# Reshaping a minibinder against an AhpC/thiol-specific antioxidant domain

A leucine sat beside a cysteine in the target's C-terminal loop, offering a partner both a hydrophobic side chain and a backbone for hydrogen bonds. The target was an alkyl hydroperoxide reductase subunit C/thiol-specific antioxidant domain-containing protein from Spirosomataceae, and its partner was an 80-residue minibinder.

Target sequence: MTEYTVWLFLDPECPICQNYTLPLREMHEEYAGRGVVFRGIYTSPVIKKSEIKAFHKKYKLPFPGEIDKNYTLANRWDATVTPEVVVTSPIGEVLYRGAIDNWYYALGKNRPEPTENYLKNVLDAILAGTPIPKRRTEAIGCLINR

Starting binder: MRFLERKGELTEEAEEAIEKGIKKIRELKKRGERGYLTVDLKDDRFLFIRYMRYRNIFEVQLFDKNIHLEGIYLLPNDEE

Backbone model:
Amino acid sequence: MTEYTVWLFLDPECPICQNYTLPLREMHEEYAGRGVVFRGIYTSPVIKKSEIKAFHKKYKLPFPGEIDKNYTLANRWDATVTPEVVVTSPIGEVLYRGAIDNWYYALGKNRPEPTENYLKNVLDAILAGTPIPKRRTEAIGCLINR
Amino acid sequence: MRFLERKGELTEEAEEAIEKGIKKIRELKKRGERGYLTVDLKDDRFLFIRYMRYRNIFEVQLFDKNIHLEGIYLLPNDEE
């Protein structure tokens, strides 16, 4: 495999995930096809493939969505909320785990827009061949139902 | 109302809305339907309330009109 993977833990019902759909579309437009692929991962115990398809169609998400049956990926990477991101190398090494950005950084202290773009900085570092500046952040979102 | 976790402040209106929303979710759950709903508040904020079936709890999130997260509350399912 020659591509880095952005794994996006998402839930169609989560208002935070819904709010991130536009930023994710924009990020996909900038990075996809440059040695980076995006994959949506859905962990809801009752979610159906048709619901994932409807969510991706409604919010124009251009990447595939998959069900994380038995929470295999969520447990592997200790994902706890949606949205939460994991970035892996072509050989499966974890390069980053955490939030997309710091838009939601603390309860009661919201930003009109992010001031640090964690995922973008990771992808920029990958494409530039430079050290990843921050490999772990805490994501804020809707609890994964497991 | 008893909290397993409470992050953020709640108005009396919001607390009442949570209690009513949980009761409604319990009815939906009895029918085998998804247990979630959104409750609008008078100040243009809203609650997202969801039943977490494996932990048997309710997760409640308080959002402002711009979908900024103002609070997270976990409540037990103490249905009798």
């Amino acid at each position: 495999m020659t591509e880095y993977t952005v794994w996006l833990f998402l839930d169609p019902e989560c208002p935070i995930c819904q709010n991130y759909t536009l930023p994710l579309r924009e990020m996909h437009e900038e990075y996809a096809g440059r040695g980076v692929v995006f994959r949506g991962i859905y962990t809801s115990p009752v979610i159906k493939k048709s619901e994932i398809k409807a969510f991706h169609k409604k919010y124009k998400l251009p990447f595939p969505g998959e069900i994380d049956k038995n929470y295999t990926l969520a447990n592997r990477w200790d994902a706890t909320v949606t949205p939460e991101v994991v970035v892996t190398s072509p050989i499966g090494e974890v390069l980053y785990r955490g939030a997309i950005d710091n838009w939601y950084y603390a309860l009661g202290k919201n930003r009109p827009e992010p001031t640090e773009n964690y995922l973008k900085n990771v992808l920029d570092a990958i494409l530039a061949g430079t050290p990843i500046p921050k490999r772990r952040t805490e994501a804020i979102g809707c609890l994964i139902n497991r | 109302m008893r909290f397993l976790e409470r992050k953020g402040e709640l108005t009396e209106e919001a607390e009442e809305a949570i209690e009513k929303g949980i009761k409604k979710i319990r009815e939906l759950k009895k029918r085998g339907e998804r247990g979630y709903l959104t409750v609008d508040l008078k100040d243009d904020r809203f609650l997202f309330i969801r039943y977490m079936r494996y932990r048997n709890i309710f997760e409640v999130q308080l959002f402002d009109k711009n979908i900024h997260l103002e609070g997270i509350y976990l409540l037990p399912n103490d249905e009798e």

Each round altered the parent, meaning the best design so far. All structures and outcomes came from computational prediction and assessment of the interface, and none was measured. Residues belong to the binder unless marked as the target's.

## Round 1: F to K at position 48, R to P at position 50

On strand 3, F48 lay against target E13 and P15, while R50 formed a salt bridge with target D11 and a hydrogen bond to the target's L143 backbone. The pair was predicted to impair binding, and the variant could not be placed reliably. Lost packing, a lost salt bridge or proline distorting the strand could each have contributed.

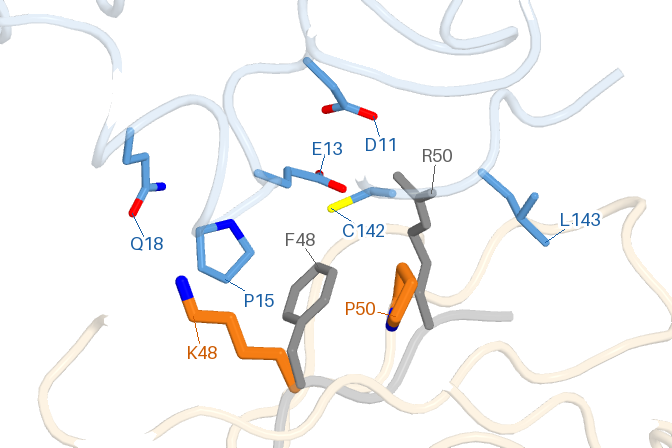
F to K at position 48 and R to P at position 50 on the parent's pose, with old side chains gray, new ones orange, and target residues including D11, P15 and L143 blue. Dashes in these pictures mark polar contacts in a single prediction; the text goes by what most predictions agree on, which may be fewer bonds.

## Round 2: R to A at position 53, L to E at position 74

Loop residue R53 touched target P45 and made a backbone hydrogen bond to target N145; L74, on strand 5, touched target L143. This variant was predicted to bind more weakly, with an uncertain pose. Either trimming the arginine or putting charge beside a leucine might explain it.

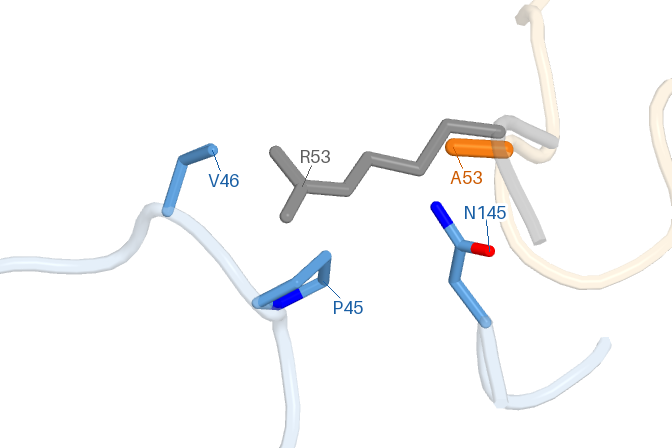
R to A at position 53 on the parent's pose, near target P45, V46 and N145.

## Round 3: H to N at position 68

H68 rested against target N110 from a loop. Asparagine was predicted to be helpful and was carried forward. It kept that contact and added a hydrogen bond to the same residue, plausibly because its amide offered a better-placed donor or acceptor.

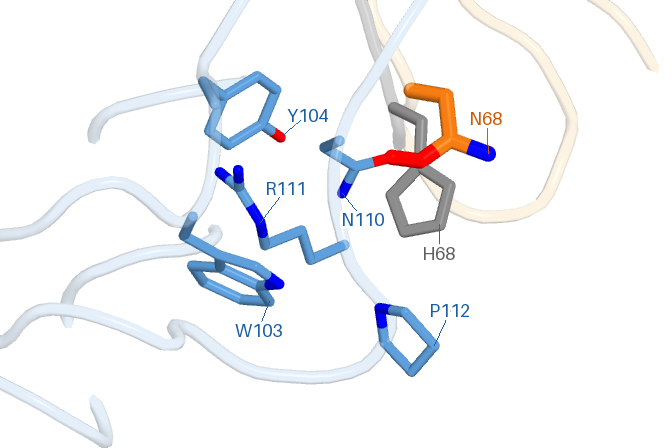
H to N at position 68, near target Y104 and N110.

## Round 4: E to I at position 59

E59, on strand 4, touched target L143 and hydrogen-bonded to its backbone. The substitution was predicted to be harmful, and no dependable pose emerged. Isoleucine's side chain cannot form hydrogen bonds, which probably mattered even beside a leucine.

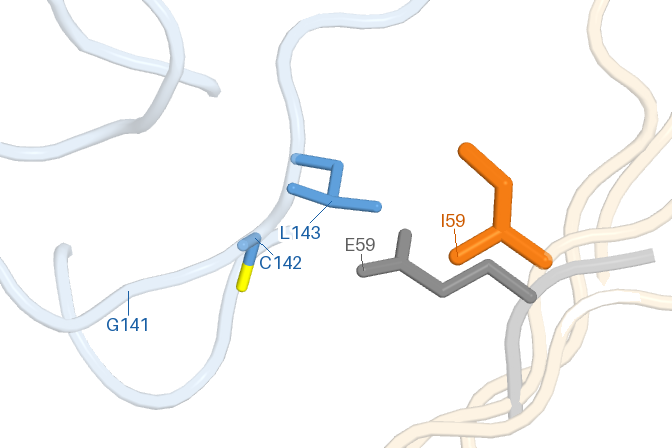
E to I at position 59, near target G141, C142 and L143.

## Round 5: R to L at position 34

Loop residue R34 formed salt bridges with target E13 and E51, touched target V46 and hydrogen-bonded to its backbone. With leucine, the design was predicted to bind far more weakly. Its placement was unresolved, but a neutral hydrocarbon presumably had little to offer two carboxylates.

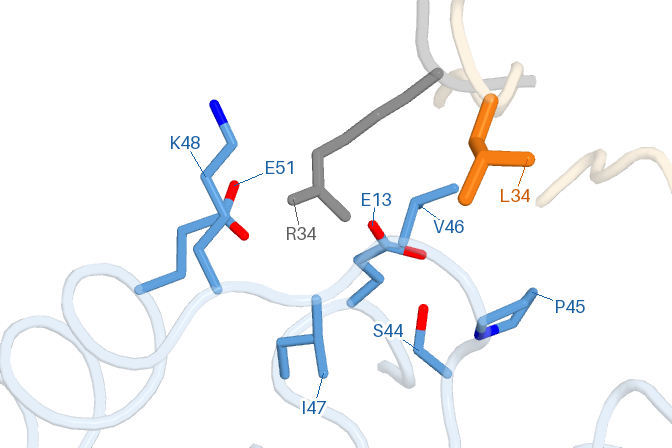
R to L at position 34 on the parent's pose, near target E13, V46 and E51.

## Round 6: F to Y at position 46

F46, on strand 3, leaned on target P15. Tyrosine was predicted to impair binding and left the pose in doubt. Its hydroxyl may have been crowded or short of a polar partner.

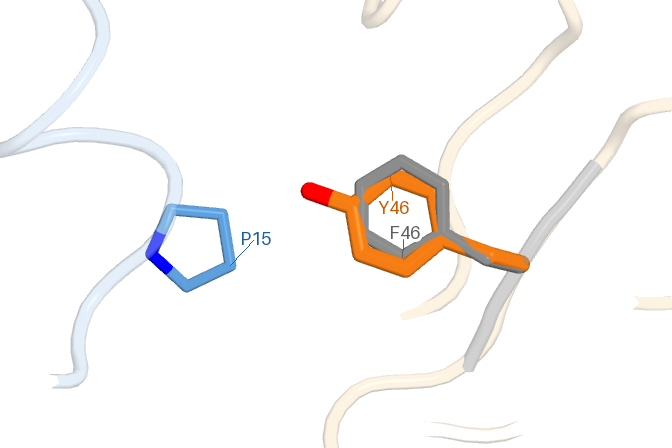
F to Y at position 46 on the parent's pose, beside target P15.

## Round 7: E to Y at position 70

E70, on strand 5, only grazed target L107 and G108. The variant was predicted to bind more tightly and became the parent. Y70 settled against target G108, probably because glycine leaves its backbone accessible to a flat ring.

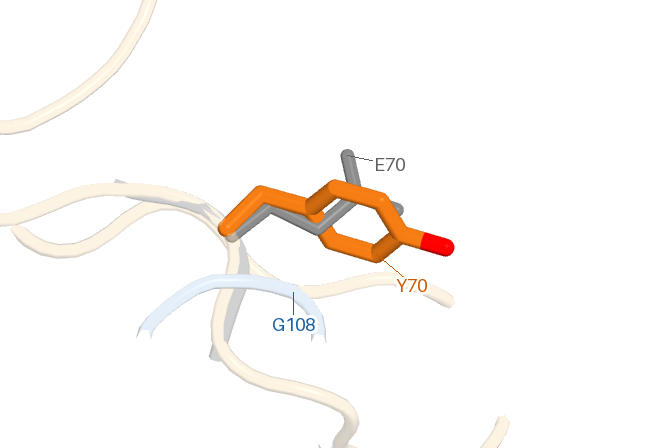
E to Y at position 70, beside target G108.

## Round 8: Y to V at position 70

Valine replaced the ring covering target G108. This was predicted to be very harmful, and the complex had no reliable arrangement. Although valine suits strands, it was probably too short to reach the glycine.

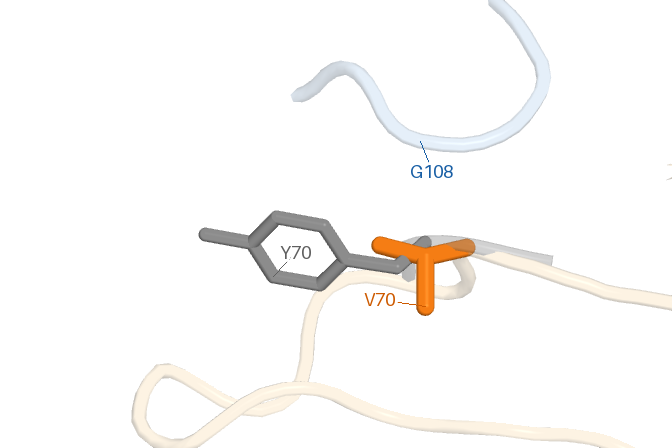
Y to V at position 70, beside target G108.

## Round 9: Y to K at position 70

The same ring on target G108 next gave way to lysine, which was predicted to impair binding. K70 scarcely reached the glycine, although Y36 gained a hydrogen bond to target E13. A long, flexible chain apparently could not replace a broad aromatic face.

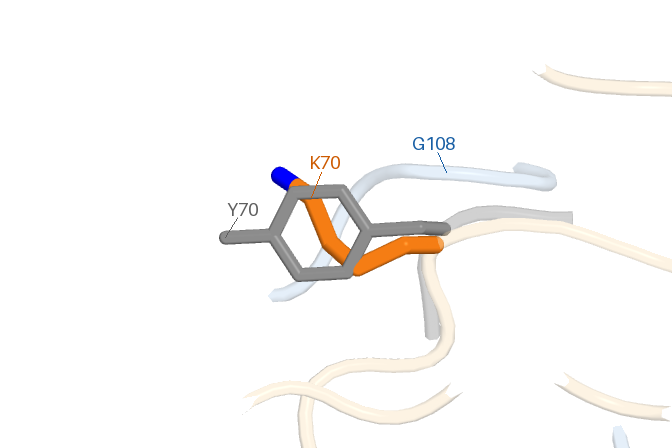
Y to K at position 70, beside target G108.

## Round 10: F to T at position 63

From strand 4, F63 covered target P15 and I16, both in a helix. The threonine variant was predicted to bind much more weakly. No trustworthy pose resulted; a small polar residue likely suited this hydrophobic patch poorly.

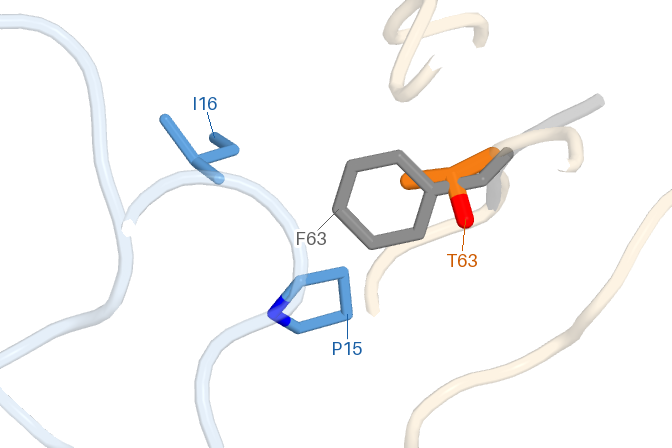
F to T at position 63 on the parent's pose, near target P15 and I16.

## Round 11: Y to I at position 54, F to L at position 63

Loop residue Y54 touched target P45, Y71 and R146, while F63 touched target P15 and I16. Together the substitutions were predicted to be harmless, but brought no gain and were not kept. I54 lost target Y71 but added packing and a backbone hydrogen bond with target N145. L63 retained only target P15, while I67 picked up target I16 and R55 reached target L143. Gains and losses may have cancelled.

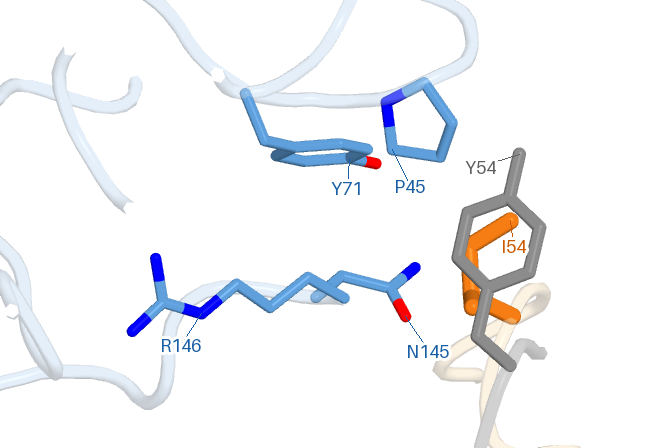
Y to I at position 54, near target P45, Y71, N145 and R146.

## Round 12: L to E at position 69

Loop residue L69 nestled against target Y104 and L107 and shared a backbone hydrogen bond with target G108. Glutamate was predicted to impair binding severely. The pose was uncertain, but burying charge among hydrophobic neighbours was a likely cost.

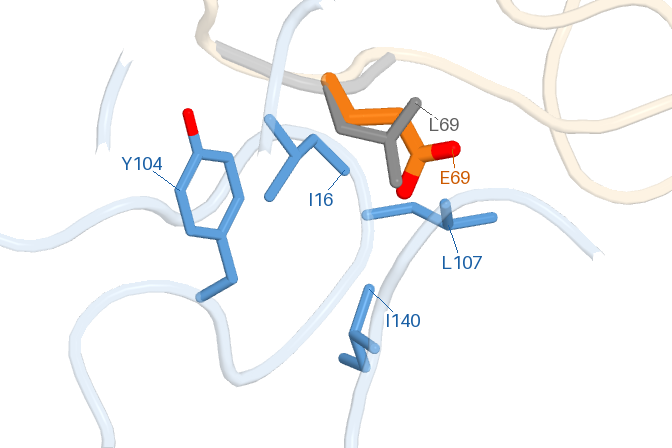
L to E at position 69 on the parent's pose, near target Y104 and L107.

## Round 13: R to I at position 50

R50 paired with target D11 and hydrogen-bonded to the target's L143 backbone. Isoleucine was predicted to be very harmful, leaving no convincing pose. Its side chain could supply neither interaction, suggesting that this polar link anchored the binder.

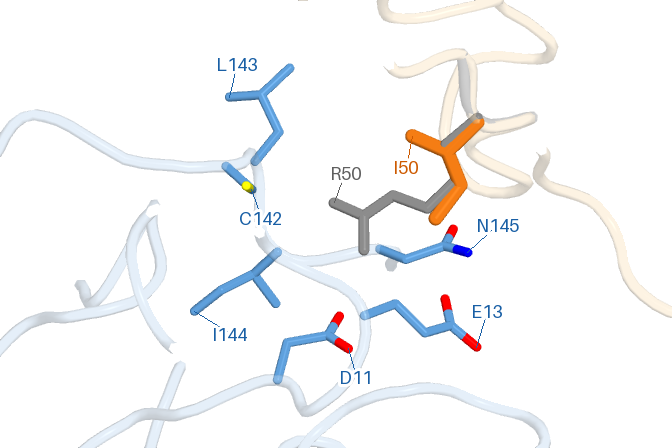
R to I at position 50 on the parent's pose, near target D11, E13 and L143.

## Round 14: Q to L at position 61

Q61, on strand 4, touched target C142 and hydrogen-bonded to the target's G141 backbone. Leucine was predicted to improve binding greatly and was kept. L61 gave up the hydrogen bond but stayed against the cysteine. That fairly nonpolar neighbour may have favored leucine, which sheds water more cheaply than an amide, though the contacts alone did not explain the gain.

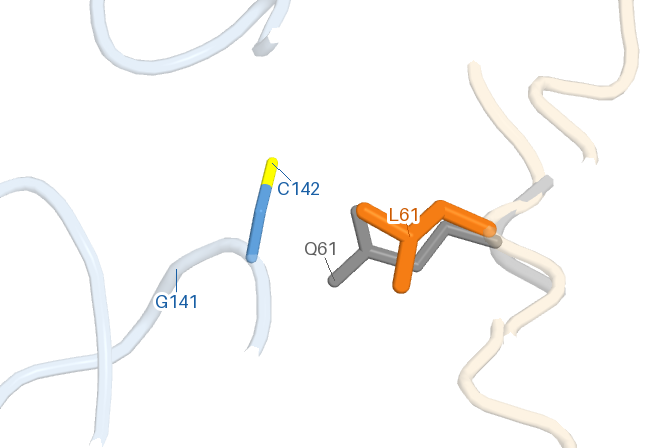
Q to L at position 61, near target G141 and C142.

## Round 15: E to F at position 59, L to E at position 69

E59 touched target C142 and L143, bonding to the latter's backbone, and L69 engaged target Y104, L107 and G108. The double variant was predicted to bind far more weakly. In a shifted pose, F59 kept the packing without the hydrogen bond, while E69 turned to a salt bridge with target K109 and a backbone hydrogen bond to target N110. R34 lost target V46, and R53 lost its bond to target N145. The new salt bridge apparently could not compensate, though neither substitution's share was separable.

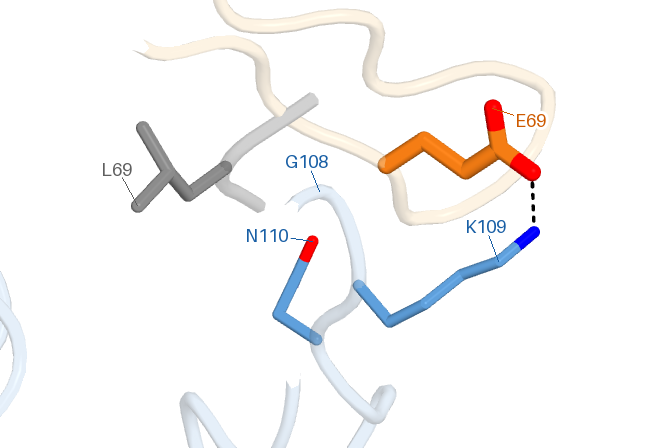
L to E at position 69, with the parent laid onto the new pose, near target G108, K109 and N110.

## Round 16: L to V at position 69

Valine shortened the side chain lying against target Y104 and L107. It was predicted to impair binding sharply. V69 kept target Y104 and the backbone bond to target G108, but traded target L107 for target I16, which I67 also reached. Y70 lost target G108, and R53 its bond to target N145. Leucine's reach and shape thus seemed to matter alongside its hydrophobicity.

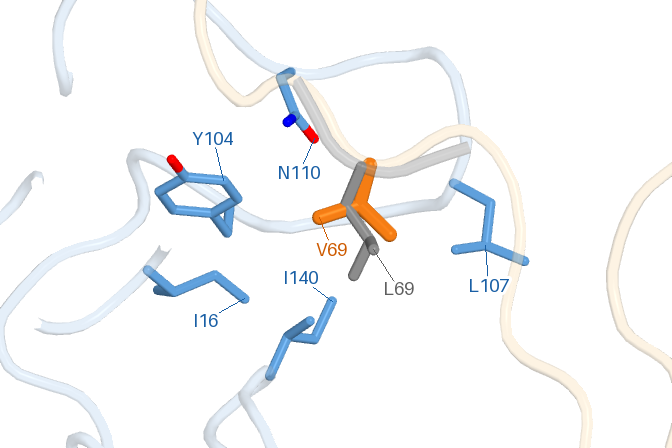
L to V at position 69, near target I16, Y104 and L107.

## Round 17: G to H at position 71

G71, on strand 5, just brushed target L107. With histidine, the design was predicted to bind much more weakly. H71 found no consistent target partner, K7 gained contact with target L107, and R53 lost its bond to target N145. These changes hardly explained so large a loss; added bulk may have disturbed the fit.

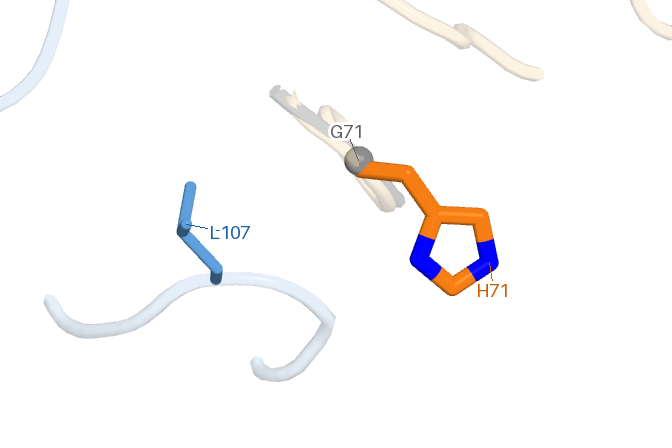
G to H at position 71, beside target L107.

## Round 18: R to K at position 50

In this parent, R50 formed salt bridges with target D11 and E13 and bonded to the target's L143 backbone. Lysine was predicted to be harmless but no better, so arginine stayed. K50 kept these links except the one to target E13. Y51 gained a backbone hydrogen bond to target N145, while R34 lost its bond to target V46. A long, positive hydrogen-bond donor appeared sufficient.

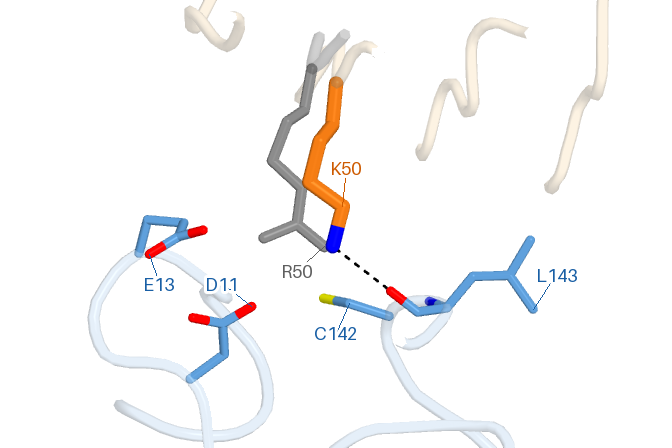
R to K at position 50, near target D11, E13 and L143.

## Round 19: L to K at position 28, M to Y at position 52

L28, in helix 1, had no lasting target contact, whereas M52, on strand 3, touched target L143 and N145. The pair was predicted to improve binding, and both were kept. K28 also lacked a target partner. Y52 retained methionine's contacts, adding target I144 and a hydrogen bond to the target's L143 backbone. Nearby, R50 reached target N145 as R53 lost its bond there, and Y54 exchanged target P45 and Y71 for a backbone bond with target R146. A ring that both packs and hydrogen-bonds plausibly suited this loop, but neither substitution was tested alone.

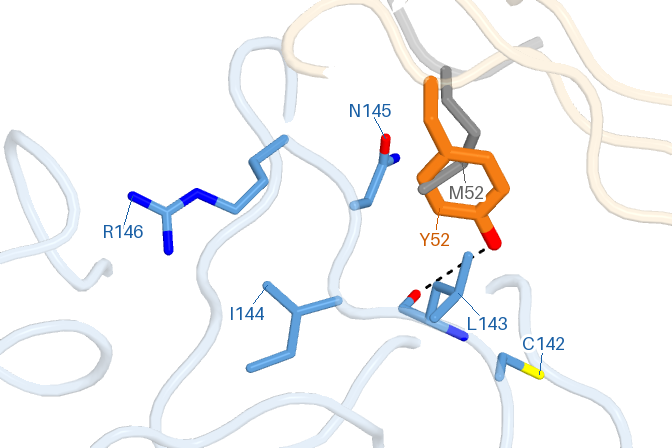
M to Y at position 52, near target L143, I144 and N145.

## The final design

The best design came from round 19 and carried K28, Y52, L61, N68 and Y70. It was predicted to bind far more tightly than the start, with a confidently modelled interface. N68 still touched target N110, though without its earlier hydrogen bond.

Final binder: MRFLERKGELTEEAEEAIEKGIKKIREKKKRGERGYLTVDLKDDRFLFIRYYRYRNIFEVLLFDKNINLYGIYLLPNDEE

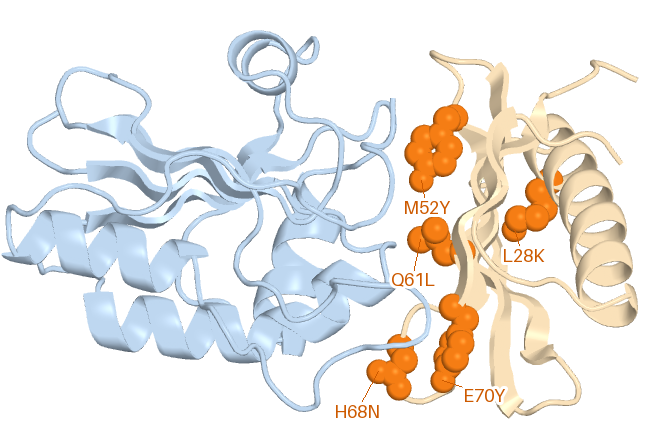
The final complex, with the target pale blue, the binder pale orange and the substituted side chains as orange spheres.

## What this target wants from a binder

The predictions favored positive side chains facing the target's acids: arginine at position 34 for target E13 and E51, and arginine or lysine at 50 for target D11. Around target C142 and L143, they favored leucine at 61 beside hydrogen-bonding glutamate at 59 and, with less direct support, tyrosine at 52.

Elsewhere they favored hydrophobic cover: phenylalanine at 46 and a large nonpolar residue at 63 near target P15, leucine at 69 against target Y104 and L107, and tyrosine at 70 over target G108. Asparagine at 68 and glycine at 71 were also preferred. The predictions argued against hydrocarbon side chains at 34, 50 or 59, a small polar residue at 63, charge or shortening at 69, losing the ring at 70, and bulk at 71.